Biochemist: The surface this nanobody covers is a stretch of beta strands and an adjoining loop on a histidine kinase from Sphingomonas.

The target sequence is: MIRQDSIECPCVEAVYAKELSHRAANALQQAIAAVHLSKRGAVDLDDVMVRLHATAALHHVLRRSSGGLVNAADEINDVCAASVAAAGAGDNVTIAVDLDAVLADRAVVRPVLMMVAELVSNAVRHAFPNNTGTVYLEMRHSGMTTFVVVEDDGVCGGWHRPGGQGGDIIDGLARSAGGRVVRSLTPGGSSRVEVILPSLAVAAASPVGHA

The starting nanobody is: QVQLQESGGGLVMTGGSLRLSCAVSGRDLDNDFVAWFRQAPGKEREFVSGMYWLSSRKYSADSVKDRFTISRDKTKNTVYLQMNSLKPEDTAVYYCAAIEEEDLPSQSDWEELFYWGQGTQVTVSS

Computed backbone of the complex, before any changes:
Amino acid sequence: MIRQDSIECPCVEAVYAKELSHRAANALQQAIAAVHLSKRGAVDLDDVMVRLHATAALHHVLRRSSGGLVNAADEINDVCAASVAAAGAGDNVTIAVDLDAVLADRAVVRPVLMMVAELVSNAVRHAFPNNTGTVYLEMRHSGMTTFVVVEDDGVCGGWHRPGGQGGDIIDGLARSAGGRVVRSLTPGGSSRVEVILPSLAVAAASPVGHA
Amino acid sequence: QVQLQESGGGLVMTGGSLRLSCAVSGRDLDNDFVAWFRQAPGKEREFVSGMYWLSSRKYSADSVKDRFTISRDKTKNTVYLQMNSLKPEDTAVYYCAAIEEEDLPSQSDWEELFYWGQGTQVTVSS
């Protein structure tokens, strides 16, 4: 017996699982490189261990199942913090977070979590040459639209290239979630990436005759 | 028929304060960057302060960033510039401006892409 559900087109879950697998593979390659640098005395092994723990924690959060209602802001904040730690930014990178509280289905929030992880990691790497900077993460709702913005205060706009390599993954996730990505420079010349999505919020009020 | 209408300019003594307003009609600002520019006599128009309409992040020129604050009221479709600790060098015509945020990377010709107000005069006397 063949169920119609089992013959669905490639769904958000399949795209998500593929990207999660790519992130795990990249994290392993980065861990191997970090161990090599530690053996040569180029980095402290304790710092490598901290980064590996942060990477594992981020992967665990991104891998969690998609059931239930969550506060999207809390989920996004946790992923952001883990992404900063996993990128190895140390104490010199600050994150400034300003997120509207939104009750949402975790299935709808999961692609956003992956996008935030990628965007924050890219922003931290952009500030990495001097190991100092601020990453701004913002989420806003207006009408039927949710806006998620990641900005850094780096000295050069490393994402000036249209489409960029990291941008392809983010664009794909945004499109699968029904949205799009806008990339720009701020007036100060820093990089800004905005993800524009259908509203994440579930209906706040229940219609009459339902619970 | 996009219109930007500035108000609130005037004469003020050094150290004083003014609040400029810019009412925007004929345009949905949700996807816009809104800004104030100024032009002193004989000088080029320069950026003063700006923000993305839906963002809390604010951007200001270094010369004003501790003294001037941009804000907006989404229900009134209005942009504000709070100017404190005014100095004689702040004397200029102040212009309100709006642009689609996707057009911001247009670089050196971006003045042509902005919607501009007519300006309001601010004069700071010693």
């Amino acid at each position: 017996m063949i169920r119609q559900d089992s013959i669905e087109c490639p769904c958000v879950e399949a795209v998500y699982a593929k990207e999660l697998s790519h992130r795990a593979a990249n994290a392993l390659q980065q861990a191997i490189a970090a161990v090599h640098l530690s053996k040569r005395g180029a980095v402290d092994l304790d710092d490598v261990m901290v980064r590996l723990h942060a990477t594992a924690a981020l992967h665990h959060v991104l891998r969690r199942s998609s059931g239930g209602l969550v506060n999207a802001a809390d989920e996004i904040n946790d992923v952001c913090a883990a992404s900063v730690a996993a990128a190895g930014a140390g104490d010199n990178v600050t994150i400034a977070v300003d997120l509207d509280a939104v009750l949402a289905d975790r299935a709808v929030v999961r692609p956003v979590l992956m996008m935030v992880a990628e965007l924050v990691s890219n922003a931290v790497r952009h500030a990495f040459p001097n190991n100092t900077g601020t990453v701004y993460l913002e989420m806003r709702h207006s009408g039927m639209t949710t806006f998620v913005v990641v900005e850094d205060d780096g000295v050069c706009g490393g994402w000036h290239r249209p489409g960029g390599q990291g941008g392809d993954i983010i664009d794909g996730l945004a499109r699968s979630a029904g949205g799009r990505v806008v990339r720009s420079l701020t007036p100060g010349g820093s990089s800004r990436v905005e993800v524009i999505l259908p509203s994440l919020a579930v209906a706040a009020a229940s219609p009459v005759g339902h619970a | 028929q996009v219109q930007l209408q500035e108000s609130g300019g005037g004469l003020v003594m050094t150290g004083g304060s003014l609040r400029l307003s810019c009412a925007v009609s004929g345009r949905d600002l949700d996807n816009d960057f809104v800004a104030w520019f100024r032009q002193a006599p004989g000088k080029e128009r320069e950026f003063v302060s700006g923000m993305y309409w839906l963002s809390s992040r604010k951007y200001s020129a270094d010369s004003v960033k501790d003294r001037f604050t941009i804000s907006r009221d989404k229900t009134k479709n209005t942009v504000y510039l709070q100017m404190n600790s005014l100095k004689p060098e702040d004397t200029a015509v102040y212009y309100c401006a709006a642009i689609e945020e996707e057009d911001l990377p247009s670089q050196s010709d971006w003045e042509e892409l902005f919607y501009w107000g007519q300006g309001t005069q601010v004069t700071v006397s010693s």

How do they meet?

Structural biologist: Numbering sequentially along each chain, without an antibody scheme, the target presents charged residues such as Glu138, Glu151, Arg192 and Glu194, along with nonpolar Phe147 and Pro187. All three of the binder's CDR loops reach this surface. The structures and binding effects are computed, not measured, and may be mistaken.

Biochemist: The first candidate changes the binder's CDR2: Tyr52 to Pro, Ser56 to Pro, Arg57 to Lys and Tyr59 to Asn. What happens?

Structural biologist: Tyr52 lies against target Arg192, and Ser56 hydrogen-bonds to target Asp98 and Glu138. Arg57 forms a salt bridge with target Glu151, to which Tyr59 makes a hydrogen bond. The candidate is far less likely to bind, by the model, and cannot be placed reliably. Lost polar contacts and a loop distorted by prolines could both contribute.

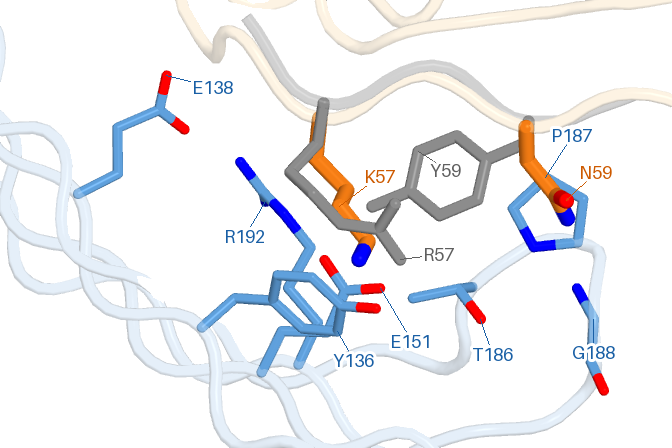
Binder Tyr59 to Asn and Arg57 to Lys are overlaid on the earlier pose, with old side chains gray, new ones orange and target residues, including Tyr136 and Glu151, blue. Throughout, dashed lines are the polar contacts of just the one model drawn; the text follows the consensus of the predictions, so the two can differ.

Biochemist: Back on the starting design, what about Asp32 to Leu with Glu101 to Arg?

Structural biologist: Asp32 in CDR1 has no lasting contact. Glu101 in CDR3 forms a salt bridge with target Arg192 but sits near the negative Glu194. The pair is predicted to improve binding and is carried forward. Arg101 pairs with Glu194 and rests against target Phe147, which may outweigh having positive Arg192 nearby. Leu32 makes no regular contact, so Arg101 is the likelier cause, though neither is tested alone.

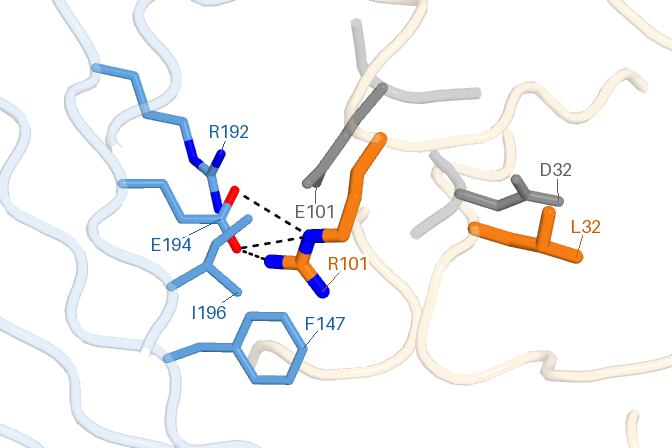
Binder Glu101 to Arg and Asp32 to Leu appear with target Phe147, Arg192 and Glu194.

Biochemist: And Tyr52 to Thr, Arg57 to Ser, Tyr59 to Ala and Trp110 to Ile?

Structural biologist: On the target, Tyr52 meets Arg192, Arg57 meets Tyr136 and Glu151, and Tyr59 spans Glu151, Thr186 and Pro187. Trp110 in CDR3 has no stable partner. These replacements are predicted to impair binding greatly and are dropped. No dependable pose emerges, plausibly because the shorter CDR2 side chains cannot reach those partners.

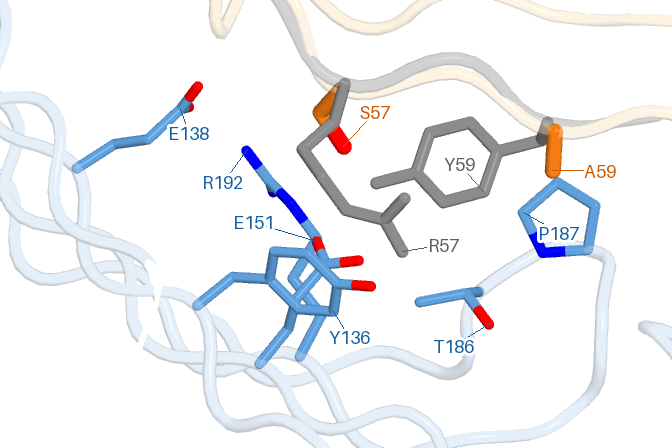
Binder Tyr59 to Ala and Arg57 to Ser are overlaid on the earlier pose beside target Tyr136, Glu151 and Pro187.

Biochemist: What follows from Asp30 to Glu, Phe33 to Tyr, Leu54 to Phe and Leu104 to His?

Structural biologist: In CDR1, Asp30 hydrogen-bonds to target Ser142 and Phe33 leans on target Pro187. Leu54 in CDR2 nestles among target Arg140, Ser142 and Phe147, while Leu104 in CDR3 has no persistent contact. By the model, this candidate is less likely to bind, so it is set aside. Glu30 keeps the hydrogen bond, but Tyr33 and His104 only graze the target. Phe54 makes a backbone hydrogen bond to Arg140 yet loses leucine's packing, suggesting that the ring fits poorly.

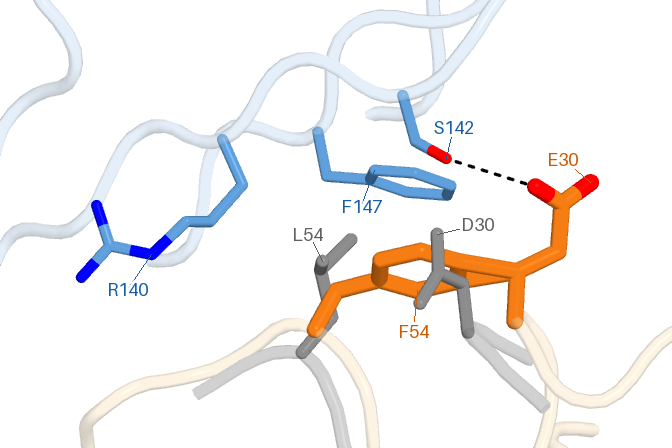
Binder Leu54 to Phe and Asp30 to Glu are shown with target Arg140, Ser142 and Phe147.

Biochemist: How about Ser56 to Gln with Arg57 to Asn?

Structural biologist: Ser56 hydrogen-bonds to target Asp98 and Glu138, and Arg57 lies along target Tyr136 while pairing with Glu151. The model makes this candidate much less likely to bind, and it is not kept. Its placement is uncertain. Both new residues are polar, but glutamine may crowd serine's space, and asparagine lacks arginine's reach and charge.

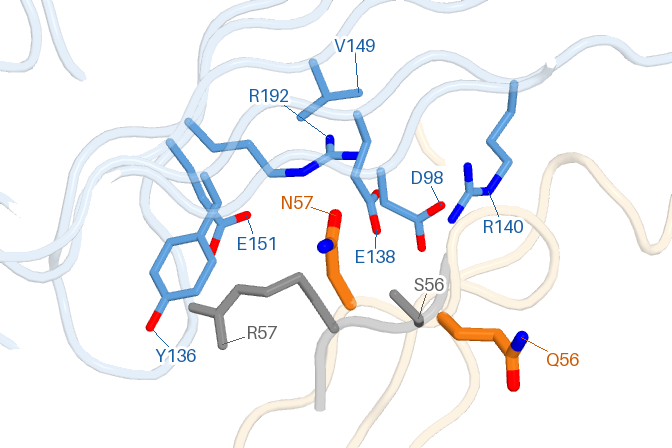
Binder Arg57 to Asn and Ser56 to Gln are overlaid on the earlier pose near target Asp98, Glu138 and Glu151.

Biochemist: What does Asn31 to Phe do alone?

Structural biologist: Asn31 in CDR1 just brushes target Phe147. The replacement is predicted to improve binding and joins the best design so far. Phe31 settles against Phe147, and burying these two nonpolar rings together probably explains the gain. Elsewhere, binder Tyr52 gains a hydrogen bond to target Arg192, while Leu54 loses contact with target Ser142.

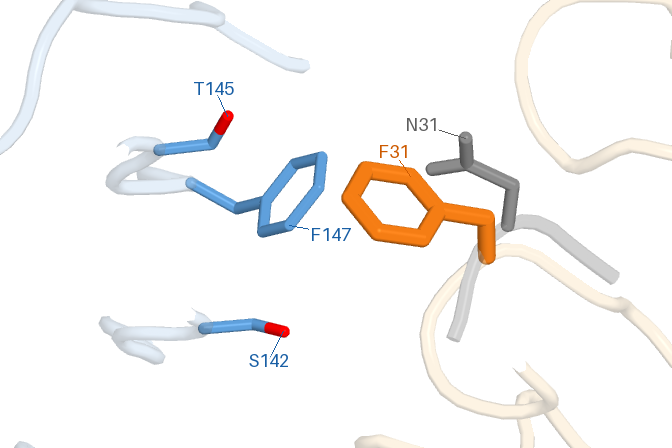
Binder Asn31 to Phe is shown with target Ser142, Thr145 and Phe147.

Biochemist: Suppose the replacements are Phe33 to Leu, Ser55 to Arg, Arg101 to Asn and Ser106 to Thr?

Structural biologist: Ser55 in CDR2 hydrogen-bonds to target Glu138, and Arg101 engages target Phe147 and Glu194. Phe33 now only skims target Pro187, as Ser106 in CDR3 does the target strand around Ser184. Binding is predicted to be severely impaired, so none stays. The model finds no convincing arrangement. Asn101 cannot form the salt bridge, and arginine may be too bulky at 55, but their effects cannot be separated.

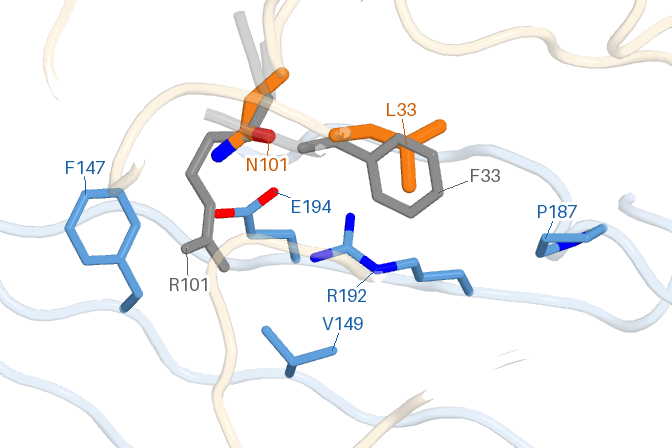
Binder Arg101 to Asn and Phe33 to Leu appear with target Phe147, Pro187 and Glu194.

Biochemist: What about Pro105 to Thr and Gln107 to Leu in CDR3?

Structural biologist: Pro105 lightly touches target Ser184 and Leu185, and Gln107 has no regular partner. This candidate is more likely to bind, by the model, and both replacements are kept. Thr105 makes a backbone-to-backbone hydrogen bond with Leu185, and Leu107 covers target Pro187. Removing proline frees the backbone and restores its amide hydrogen, which may help the loop align with the strand, while leucine suits Pro187's nonpolar ring. Either or both could matter.

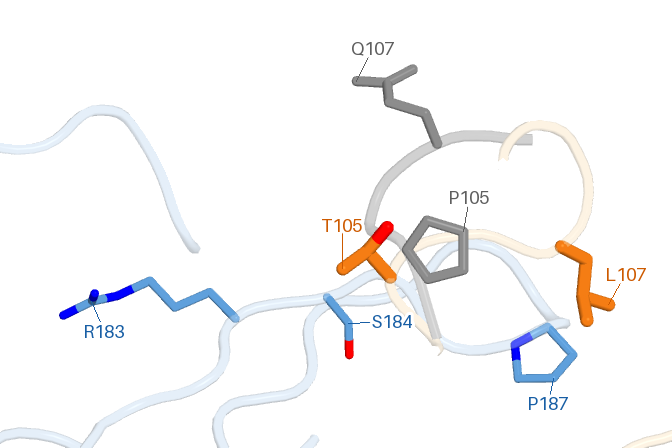
Binder Pro105 to Thr and Gln107 to Leu are shown with target Arg183, Ser184 and Pro187.

Biochemist: And Ser106 to Asn with Glu111 to Arg?

Structural biologist: Neither CDR3 residue holds a consistent contact here. Predicted binding is about the same, so the best design so far stands. Asn106 merely grazes target Leu185 and Arg111 finds no partner, which probably explains the lack of effect.

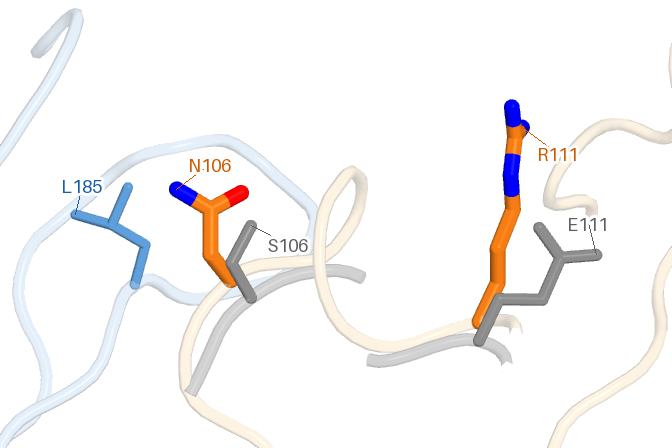
Binder Ser106 to Asn and Glu111 to Arg appear with target Leu185.

Biochemist: How do Ser56 to Tyr and Tyr59 to Ser fare?

Structural biologist: Ser56 bonds to target Asp98 and Glu138, while Tyr59 bonds to target Glu151 and lies over Thr186 and Pro187. The swap is predicted to impair binding sharply and is discarded. Without a trustworthy pose, I can only infer that tyrosine overfills one site while serine leaves a gap at the other.

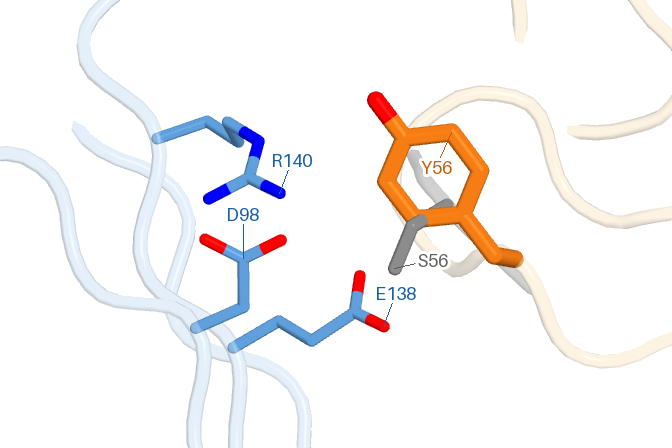
Binder Ser56 to Tyr is shown with target Asp98, Glu138 and Arg140.

Biochemist: What of Asp103 to Glu?

Structural biologist: Asp103 in CDR3 has no lasting target contact. The candidate is about as likely to bind, by the model, and Asp103 stays. Glu103 keeps the charge and likewise finds no partner. Binder Arg57 loses some packing against target Glu151, apparently at little cost.

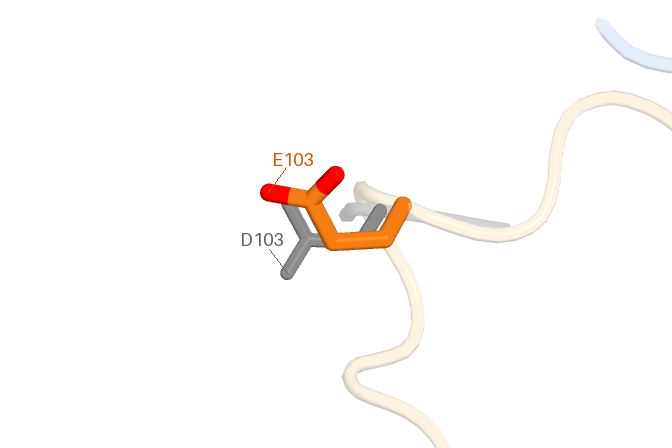
Binder Asp103 to Glu is shown, with no target residue close enough to draw.

Biochemist: What happens with Glu100 to Pro, Ser108 to Ala, Trp110 to Pro and Phe114 to Ala?

Structural biologist: None of these CDR3 residues steadily touches the target. Together the replacements are predicted to improve binding, and all are carried forward. Ala108 now meets target Pro187, and binder Leu107 gains a backbone-to-backbone hydrogen bond with target Leu185, although Phe33 loses its packing against Pro187 and Arg57 against Glu151. The prolines may favor a loop shape that fits the strand, but no single replacement can be credited.

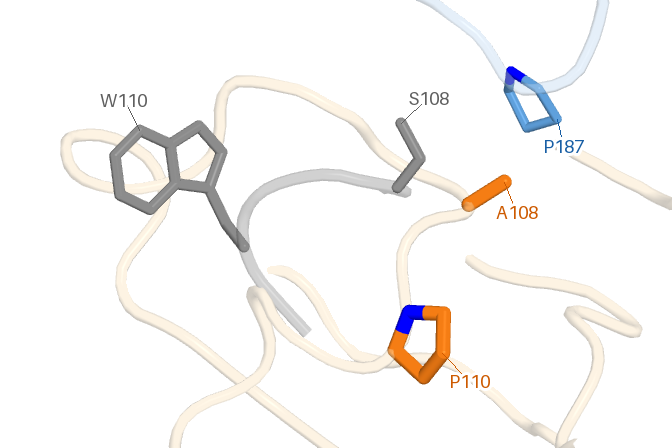
Binder Ser108 to Ala and Trp110 to Pro appear with target Pro187, the old binder overlaid on the new pose.

Biochemist: And Phe31 to Ile with Ser106 to Ala?

Structural biologist: Phe31 rests against target Thr145 and Phe147, while Ser106 brushes target Ser184 and Leu185. By the model, the candidate is far less likely to bind, and it is dropped. Neither new residue keeps a contact. The binder shifts, losing the hydrogen bonds from Tyr52 to target Arg192 and from Ser56 to target Asp98. Branched isoleucine probably cannot stand in for a flat ring, though Ala106 may contribute.

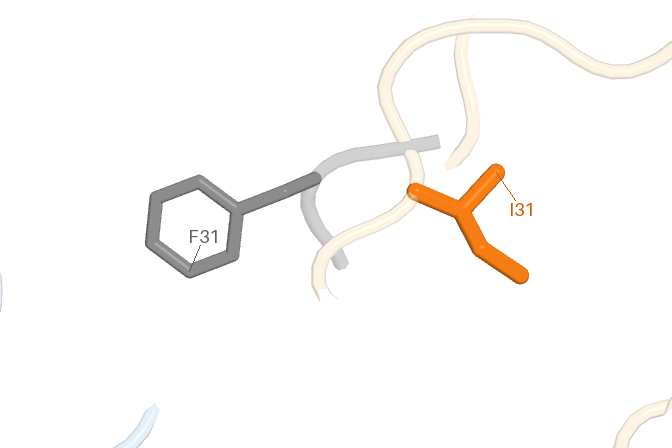
Binder Phe31 to Ile is shown with the old binder overlaid on the new pose and no target residue close enough to draw.

Biochemist: What about Phe31 to Tyr, Leu54 to Thr, Ser55 to Asn and Arg101 to Lys?

Structural biologist: Phe31, Leu54 and Arg101 all touch target Phe147, with Arg101 also pairing with target Glu194, and Ser55 bonds to target Glu138. The set is predicted to impair binding greatly and is not adopted. In a shifted pose, Tyr31 and Thr54 still reach Phe147, Asn55 bonds to Glu138 and Arg192, and Lys101 keeps the salt bridge but leaves Phe147. Binder Tyr52 loses its hydrogen bond to Arg192. So much survives that the contacts do not fully explain the drop.

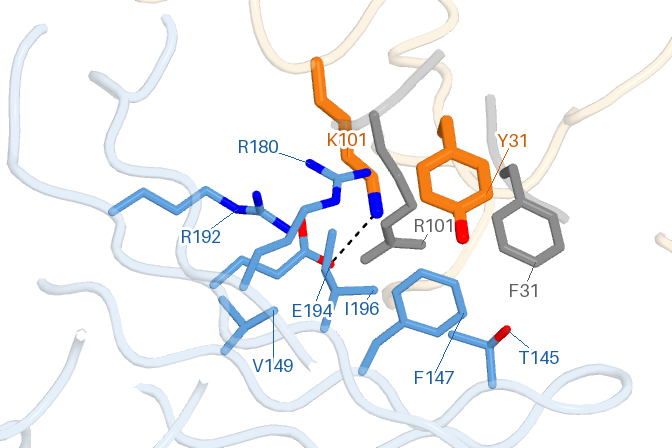
Binder Arg101 to Lys and Phe31 to Tyr appear with target Phe147, Arg192, Glu194 and Ile196.

Biochemist: How about Asp30 to Tyr, Tyr52 to Trp, Arg57 to Lys and Tyr59 to Ser?

Structural biologist: Asp30 bonds to target Ser142, Tyr52 to target Arg192, and both Arg57 and Tyr59 to target Glu151. This candidate is much less likely to bind, by the model, and is left behind. It has no well-defined position on the target. Larger rings at 30 and 52 may clash, while lysine and serine may fail to hold Glu151.

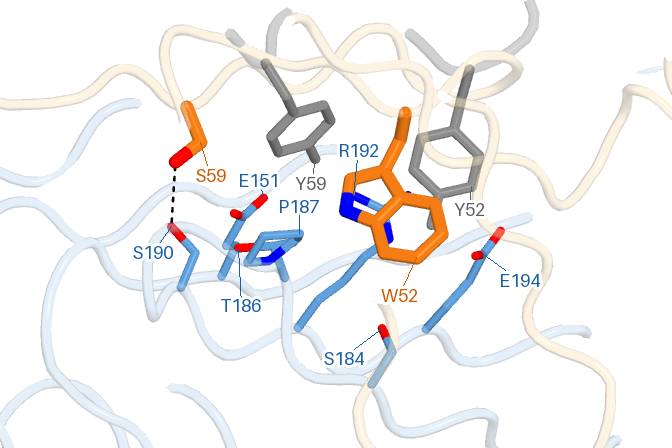
Binder Tyr59 to Ser and Tyr52 to Trp are shown with target Glu151, Pro187 and Arg192.

Biochemist: Which design comes out best overall?

Structural biologist: The one that has gained Phe31, Leu32, Pro100, Arg101, Thr105, Leu107, Ala108, Pro110 and Ala114. By the model, it is far more likely to bind than the starting nanobody, and its interface is predicted with confidence.

Its sequence is: QVQLQESGGGLVMTGGSLRLSCAVSGRDLDFLFVAWFRQAPGKEREFVSGMYWLSSRKYSADSVKDRFTISRDKTKNTVYLQMNSLKPEDTAVYYCAAIPREDLTSLADPEELAYWGQGTQVTVSS

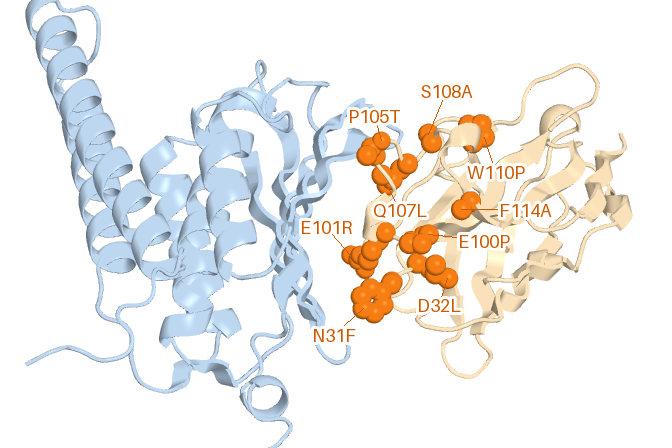
The whole final complex is shown with the target pale blue, the binder pale orange and side chains that differ from the start as orange spheres.

Biochemist: So what does this target want from a binder?

Structural biologist: The predictions favor keeping CDR2 intact: small hydroxyl side chains at 55 and 56 for target Glu138 and Asp98, Arg57 and Tyr59 for target Glu151, and Tyr52 for target Arg192. Around target Phe147 they favor phenylalanine at 31, the only gain traced to a single replacement, with Leu54 and an arginine at 101 that also reaches target Glu194. In CDR3, they favor a backbone at 105 and 107 that can bond to target Leu185, and nonpolar side chains at 107 and 108 against target Pro187.

They disfavor shortening Arg57 or Tyr59, enlarging Ser55 or Ser56, and assuming that similar residues are interchangeable around Phe147. Those warnings all come from combined replacements, so each position's share remains uncertain.